The surface this binder is modelled to cover lies mostly near the start of a bacterial cytidine deaminase: an opening loop, a helix bearing both nonpolar and charged side chains, and neighbouring strands and loops.

Target sequence: MSRPSWEEIFMEIAVVMSKRSTCLRRQVGADLVLDKKILGTGYNGAPSGFEHCLNIGCEREKLGIPSGERLEVCRGIHAENNAIRQALHARDSLIGAELFCTNFPCSECAKLIADEGIKRVVYLESYSSELAEKILREGHVKFEKFKGKLGTKEY

The design is an 84-residue minibinder that initially has no reliable predicted position on the target.

Starting sequence: DDVQDKAFDLYLESYSAGDLEKLAELFVEVQGIENEEEAIELLEDPDTSPNLKAVIVIFKGKLIPDLLDEEKALAIIRKAVEAN

Computed backbone of the complex, before any changes:
């Protein structure tokens, strides 16, 4: 058995976090890493203390909103946002950090990623808008699809 | 740094690619440790599993720098490897 790489470990952590998501449509997980240290982790879901979308239904589905559109209607905080906010509780700077996420970041999170100086995003699946990619490029944030093994699955 | 790399590499000798999810679950559990006092309590508790102690050392050791030098850190890792 080959030893897993650091990147395989960090992406698997994002996958594990996504299993905690309470979103009915898409379960997303993320972790933020600097110098091989996990600075924060997150999954998408309603704010702490709110009823879970699992229990009361998805607002975007009730309004018939297509995937990827009108994200401001969603009650949930995104996985990447939660990971970044957790990291900022312990650090003044995230410059040079790398974000591992099960999905490509949304455009609002892309602004935060760029502004915080995160240098790289690694993702498994992309449902992003062209706007999110444009923001990351403008901010000089590298982004690439994960390549490696997670358990028995290859990417 | 070199200590982190040594600790991680030594620890991974006890795991295979098929156990990656279990290892990631330990890393997630460690993220719930918010302060030095909680980390120390877990490291000193004889009922805390060797694997959890090892992951605390690898990813939270900077919370308790006076408690953990390289020698103590690697000893904790070796006990976890022996337990696997």
């Amino acid at each position: 058995m080959s030893r897993p790489s650091w990147e395989e470990i960090f992406m698997e952590i994002a996958v594990v976090m996504s299993k905690r998501s309470t979103c009915l449509r898409r379960q997303v997980g993320a972790d933020l890493v600097l110098d091989k240290k996990i600075l924060g982790t997150g999954y998408n879901g309603a704010p702490s203390g709110f009823e879970h979308c699992l229990n009361i239904g998805c607002e975007r589905e009730k309004l018939g909103i297509p995937s990827g559109e009108r994200l401001e209607v969603c009650r949930g905080i995104h996985a990447e946002n939660n990971a970044i906010r957790q990291a900022l509780h312990a650090r003044d700077s995230l410059i040079g950090a790398e974000l591992f996420c099960t999905n490509f970041p949304c455009s609002e999170c892309a602004k935060l990623i760029a502004d915080e100086g995160i240098k790289r995003v690694v993702y498994l699946e992309s449902y992003s808008s062209e706007l999110a990619e444009k923001i990351l490029r403008e901010g000089h944030v590298k982004f690439e699809k994960f390549k490696g093994k997670l358990g028995t699955k290859e990417y | 740094d070199d200590v982190q790399d040594k600790a991680f590499d030594l620890y991974l000798e006890s795991y295979s690619a098929g156990d990656l999810e279990k290892l990631a679950e330990l890393f997630v559990e460690v993220q719930g440790i918010e302060n030095e006092e909680e980390a120390i309590e877990l490291l000193e508790d004889p009922d805390t599993s060797p694997n959890l102690k090892a992951v605390i050392v690898i990813f939270k050791g900077k919370l308790i720098p006076d408690l953990l030098d390289e020698e103590k850190a690697l000893a904790i890792i070796r006990k976890a490897v022996e337990a696997n």

Every structure and binding effect here comes from computation, not experiment. Edits are always to the binder, and each variant is compared with the parent sequence, the best design so far.

## Position 12

Is the variant with L to F at position 12, in helix 1, predicted to be the better binder?

Result: Yes, predicted far better. The binder now takes a defined position, with F12 against target R3 and P4. The flat ring probably covers the proline and the arginine's stem better than leucine can. This edit is kept.

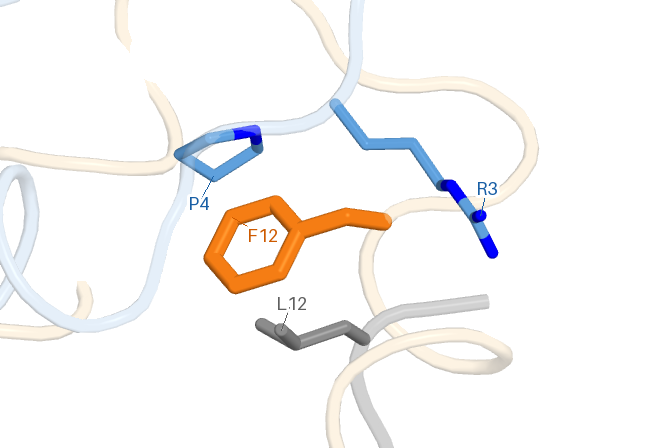
L to F at position 12 beside target R3 and P4, with the old side chain gray, the new orange and the target's residues blue. These views use one predicted model apiece and draw its polar contacts as dashes; the text goes by what most predictions agree on, which may be fewer bonds.

## Position 58

True or false: I to L at position 58, in helix 4, would outperform the parent sequence.

Result: False, it is predicted to underperform badly. Binder I58 rests against target W6, and with leucine the binder has no dependable placement. The two side chains are equal in size, so branching likely matters here.

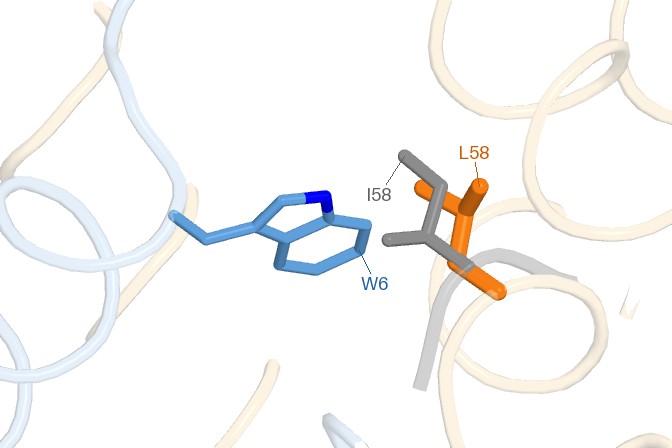
I to L at position 58, with target W6.

## Positions 20 and 28

Is a helix 2 variant, L to Q at position 20 and V to Y at 28, predicted to bind more strongly?

Result: No, predicted binding is much weaker, and the docking becomes uncertain. In the parent, L20 touches target P4, E8, I9 and E12, while V28 meets target V16 and M17. Polarity at 20 or bulk at 28 could spoil this packing.

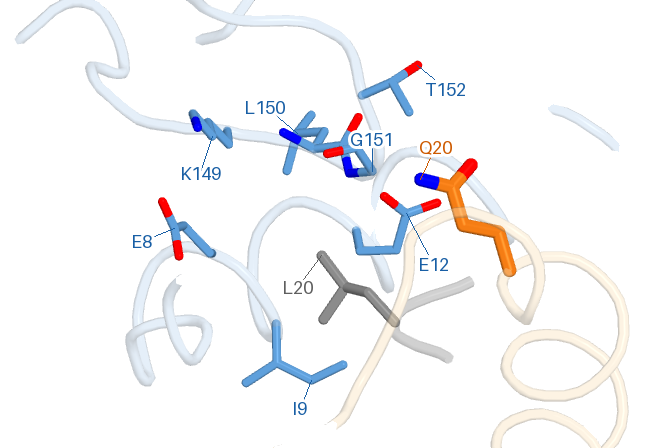
L to Q at position 20, overlaid on the parent's pose near target E8, I9 and E12.

## Positions 13 and 27

Claim: E to K at loop position 13, with F to Y at 27 in helix 2, makes a better binder. Agree or disagree?

Result: Agree, it is predicted to bind better. Binder E13 only grazes target M1 and R3, and K13 has no lasting contact. Binder Y27 keeps the phenylalanine's partners, target I13 and I38, while binder Y15 gains contact with target M1. These small changes do not reveal which edit helps. Both carry forward.

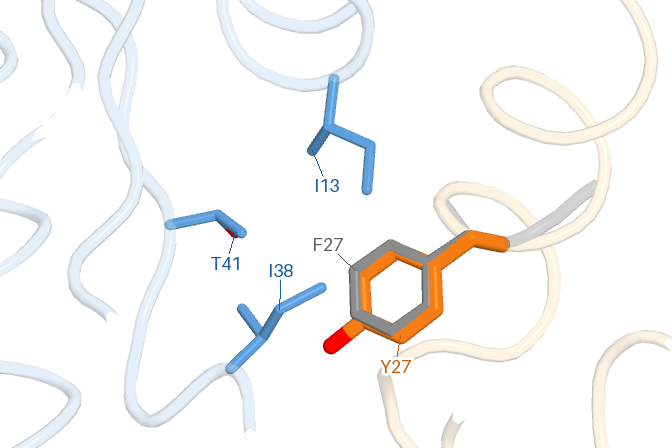
F to Y at position 27, with target I13, I38 and T41.

## Positions 9 and 27

Is D to H at position 9, with Y to L at 27, predicted to be better?

Result: No, predicted far worse, with no settled complex. Binder D9, in helix 1, forms a salt bridge with target R3, and binder Y27 covers target I13 and I38. Losing the charge, the ring or both may be responsible.

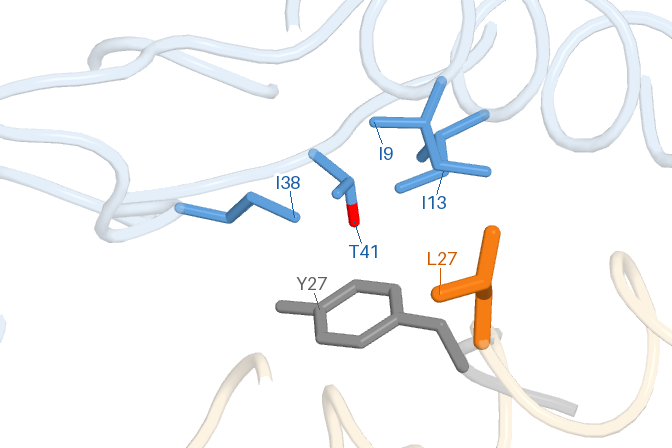
Y to L at position 27, overlaid on the parent's pose near target I13 and I38.

## Positions 5, 21, 24 and 28

True or false: D to M at position 5, E to R at 21, A to L at 24 and V to W at 28 would together beat the parent sequence.

Result: False, predicted binding falls sharply, and the binder cannot be placed reliably. The edits remove the acids that pair binder D5 with target K36 and binder E21 with target K19. They also enlarge two small residues facing the target helix, which may crowd it.

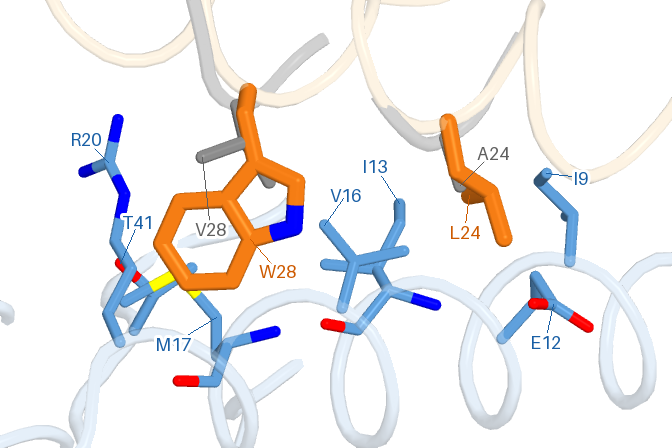
V to W at position 28 and A to L at 24, overlaid on the parent's pose near target I13, V16 and M17.

## Position 4

Is Q to R at position 4, in helix 1, predicted to strengthen binding?

Result: No, it is predicted to weaken it greatly. Arginine keeps the hydrogen bond to the backbone of target K36 but loses glutamine's packing against target W6. Binder F8 also leaves target P4 and S5 for R3, suggesting a shift that new contacts elsewhere fail to repay.

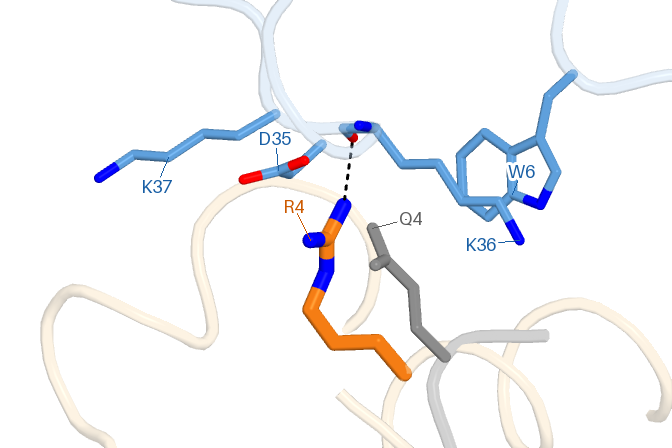
Q to R at position 4, with target W6 and K36.

## Positions 5, 17, 23 and 25

Claim: D to W at position 5, A to W at 17, L to Y at 23 and E to Y at 25 improve the binder. Agree or disagree?

Result: Disagree; modelled binding is far worse, and no clear arrangement emerges. Binder D5 loses its bonds to target W6 and K36. The other three positions, in helix 2, face target G151, I9 and V16 respectively. Four new rings may be more than this surface accommodates.

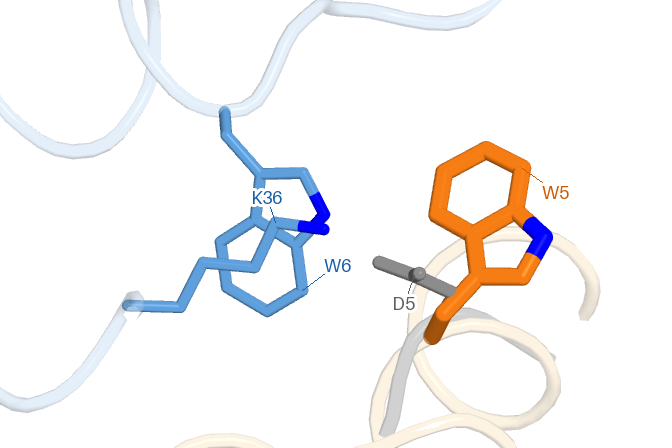
D to W at position 5, overlaid on the parent's pose near target W6 and K36.

## Position 20

Is L to N at position 20 predicted to give the better binder?

Result: No, predicted far worse, without a trustworthy docking. The parent's L20 nestles among target P4, E8, I9, E12 and L150. A short, polar amide probably pays to shed water there and recovers little packing.

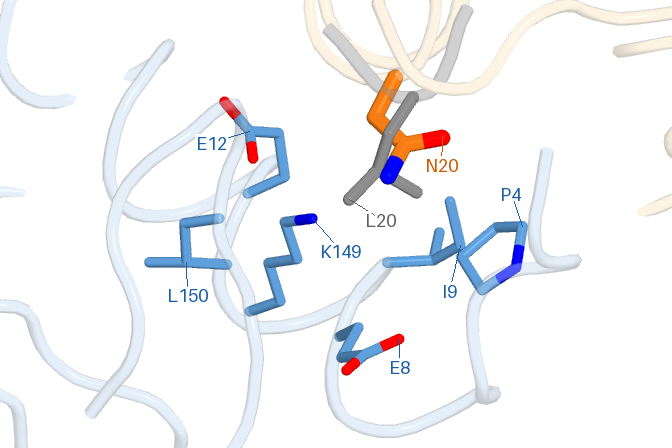
L to N at position 20, with target P4, I9 and L150.

## Position 31

True or false: Q to H at loop position 31 would outperform the parent sequence.

Result: False, it is expected to underperform. Glutamine lies against target T41 and hydrogen bonds to it, whereas histidine only brushes target R20, T41 and Q86. The stiffer ring seems unable to reproduce the amide's geometry.

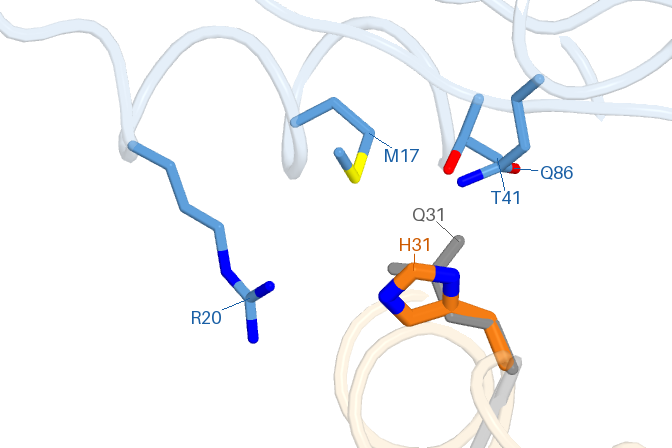
Q to H at position 31, with target R20, T41 and Q86.

## Positions 20 and 28

Is L to K at position 20, with V to L at 28, predicted to bind more strongly?

Result: No, predicted binding is weaker. Binder K20 gains a salt bridge to target E8 and a hydrogen bond to the backbone of target K149, but loses target L150. Binder L28 keeps valine's partners, while binder F12 and Y15 lose target R3 and M1 respectively. The new polar bonds apparently do not offset the lost packing.

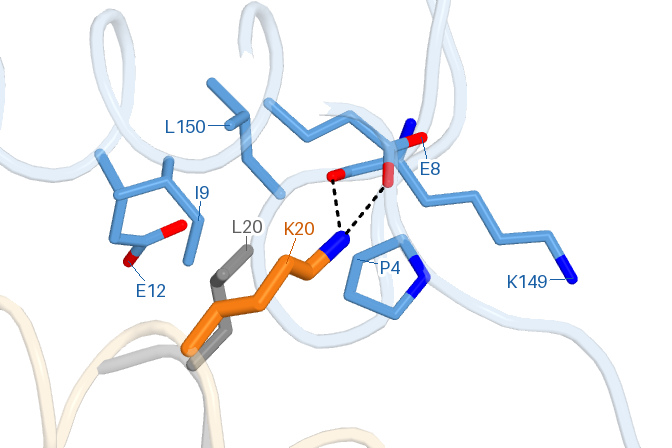
L to K at position 20, with target E8, K149 and L150.

## Position 59

Claim: F to K at position 59, in helix 4, makes a better binder. Agree or disagree?

Result: Disagree; it is predicted to bind far worse, and its placement is unresolved. Binder F59 covers target W6, I9 and I38, a nonpolar patch that likely offers a charged lysine no partner.

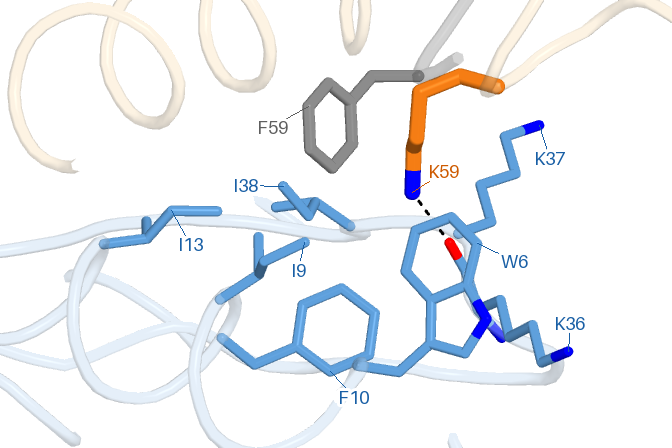
F to K at position 59, with target W6, I9 and I38.

## Positions 20, 31, 59 and 62

Is the variant with L to F at position 20, Q to E at 31, F to Y at 59 and K to R at 62 predicted to be better?

Result: No, predicted far worse, with no convincing complex. Binder K62 scarcely reaches target D35, but the other edits all alter positions already shown to be sensitive. Bulk at 20, charge at 31 or a hydroxyl at 59 could each contribute.

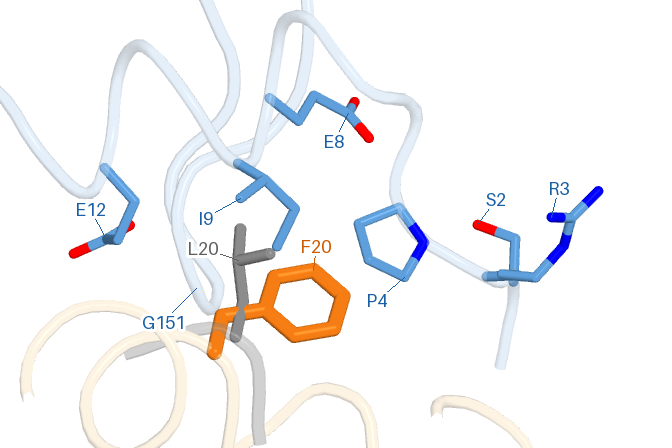
L to F at position 20, with target P4, I9 and E12.

## Positions 4, 12, 15 and 24

True or false: Q to N at position 4, F to V at 12, Y to I at 15 and A to M at 24 would beat the parent sequence.

Result: False, it is predicted to fall far short, and the binder loses its defined position. Three edits shrink side chains that reach target M1, R3, P4, W6 and K36. The fourth adds bulk against target E12 and I13. Both gaps and crowding are plausible.

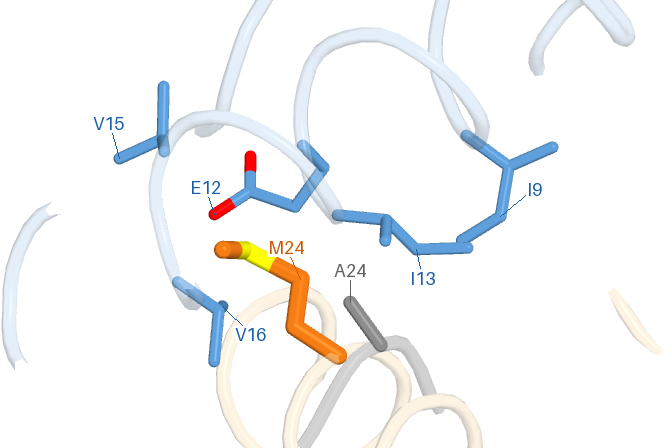
A to M at position 24, overlaid on the parent's pose near target E12, I13 and V16.

## Positions 8, 24, 25 and 31

Are F to W at position 8, A to V at 24, E to K at 25 and Q to E at 31 predicted to strengthen binding?

Result: No, computed binding is much weaker, and the docking is unreliable. Binder F8 fits against target P4, S5, W6 and I9, where tryptophan may be too large. Bulk at 24 or altered charges beside target V16 and T41 could equally matter.

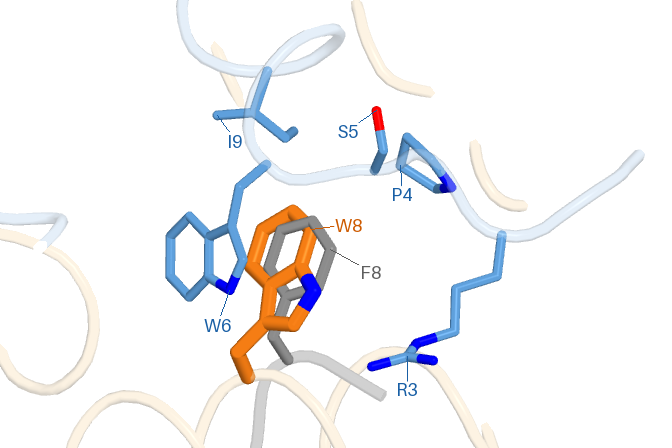
F to W at position 8, with target P4, S5, W6 and I9.

## Positions 12, 21, 28 and 56

Claim: F to M at position 12, E to K at 21, V to L at 28 and I to L at 56 improve the binder. Agree or disagree?

Result: Disagree; predicted binding is far worse. Binder positions 12 and 28 keep their partners, and 56 has no steady contact either way. Binder K21 removes a like-charge pairing with target E12 but forfeits the salt bridge to target K19. Binder Q4 also loses target W6 and K36, and binder F8 loses target P4, so the cost may be spread across both helices.

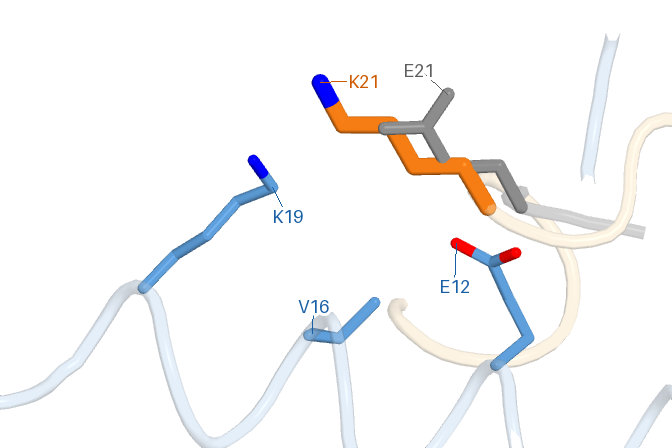
E to K at position 21, with target E12, V16 and K19.

## Positions 5, 8, 15 and 25

Is the variant with D to E at position 5, F to Y at 8, Y to T at 15 and E to L at 25 predicted to be better?

Result: Yes, predicted better. Binder E5 switches its salt bridge from target K36 to R3 and adds packing to its hydrogen bond with target W6. Binder Y8 hydrogen bonds to the backbone of target P4 and S5, presumably through its new hydroxyl. Binder L25 gives target V16 a nonpolar partner, while binder T15 only skims the target's opening loop. No edit can be credited alone, and all four carry forward.

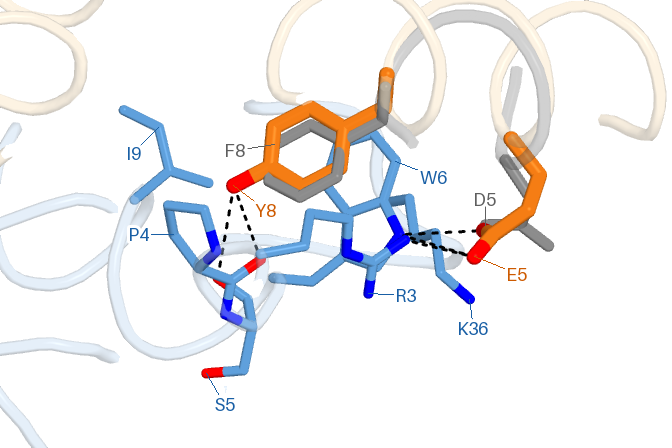
F to Y at position 8 and D to E at 5, with target R3, P4, S5 and W6.

## Position 20

True or false: L to V at position 20 would outperform the parent sequence.

Result: False, it is predicted to underperform. Valine retains target P4, I9 and E12 but misses E8 and L150. Although binder Y8 gains packing with target P4, valine seems too short to fill this site.

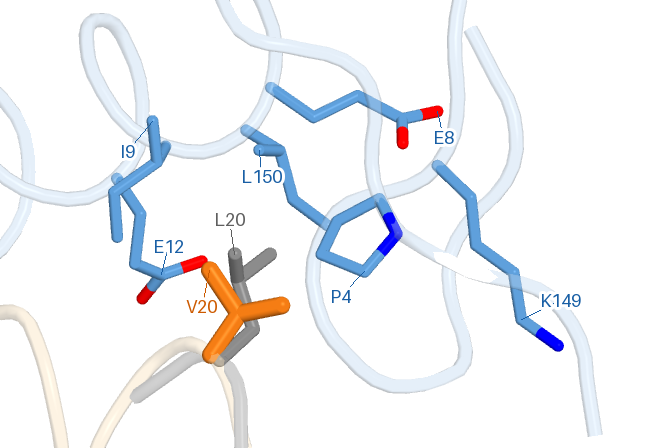
L to V at position 20, with target P4, E8, I9 and L150.

## What the target asks of a binder

The best design is the variant edited at positions 5, 8, 15 and 25, which also inherits F12, K13 and Y27. It is predicted to bind far better than the start, through a well-defined interface.

Final sequence: DDVQEKAYDLYFKSTSAGDLEKLALLYVEVQGIENEEEAIELLEDPDTSPNLKAVIVIFKGKLIPDLLDEEKALAIIRKAVEAN

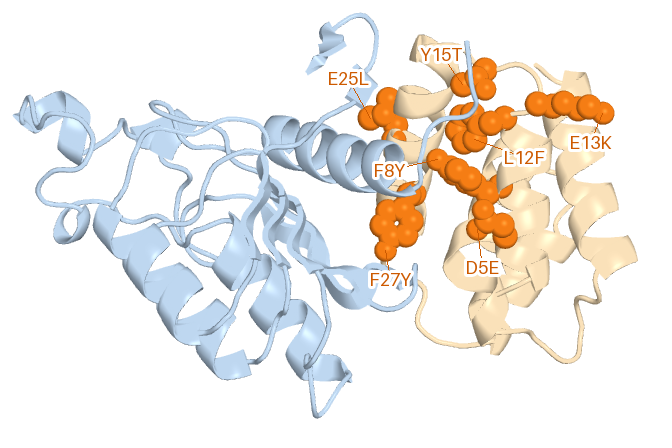
The final complex, target pale blue and binder pale orange, with side chains that differ from the start as orange spheres.

The predictions favor aromatic rings at binder positions 8 and 12 against the target's opening loop, with acids at 5 and 9 for target R3. Along the target helix, they favor leucine at binder position 20, small side chains at 24 and 28, and binder L23, L25 and Y27, though most of these are tested only in combination. Binder I58 and F59 supply nonpolar cover for target W6 and I38. Glutamines at binder positions 4 and 31 hydrogen bond to the target's K36 backbone and T41, and binder E21 pairs with target K19.

The predictions disfavor shorter or polar side chains at 20, lysine at 59, arginine at 4, histidine at 31, and several bulky additions at once. Even a change of branching at 58 is costly, so side chains should match this surface in shape as well as chemistry.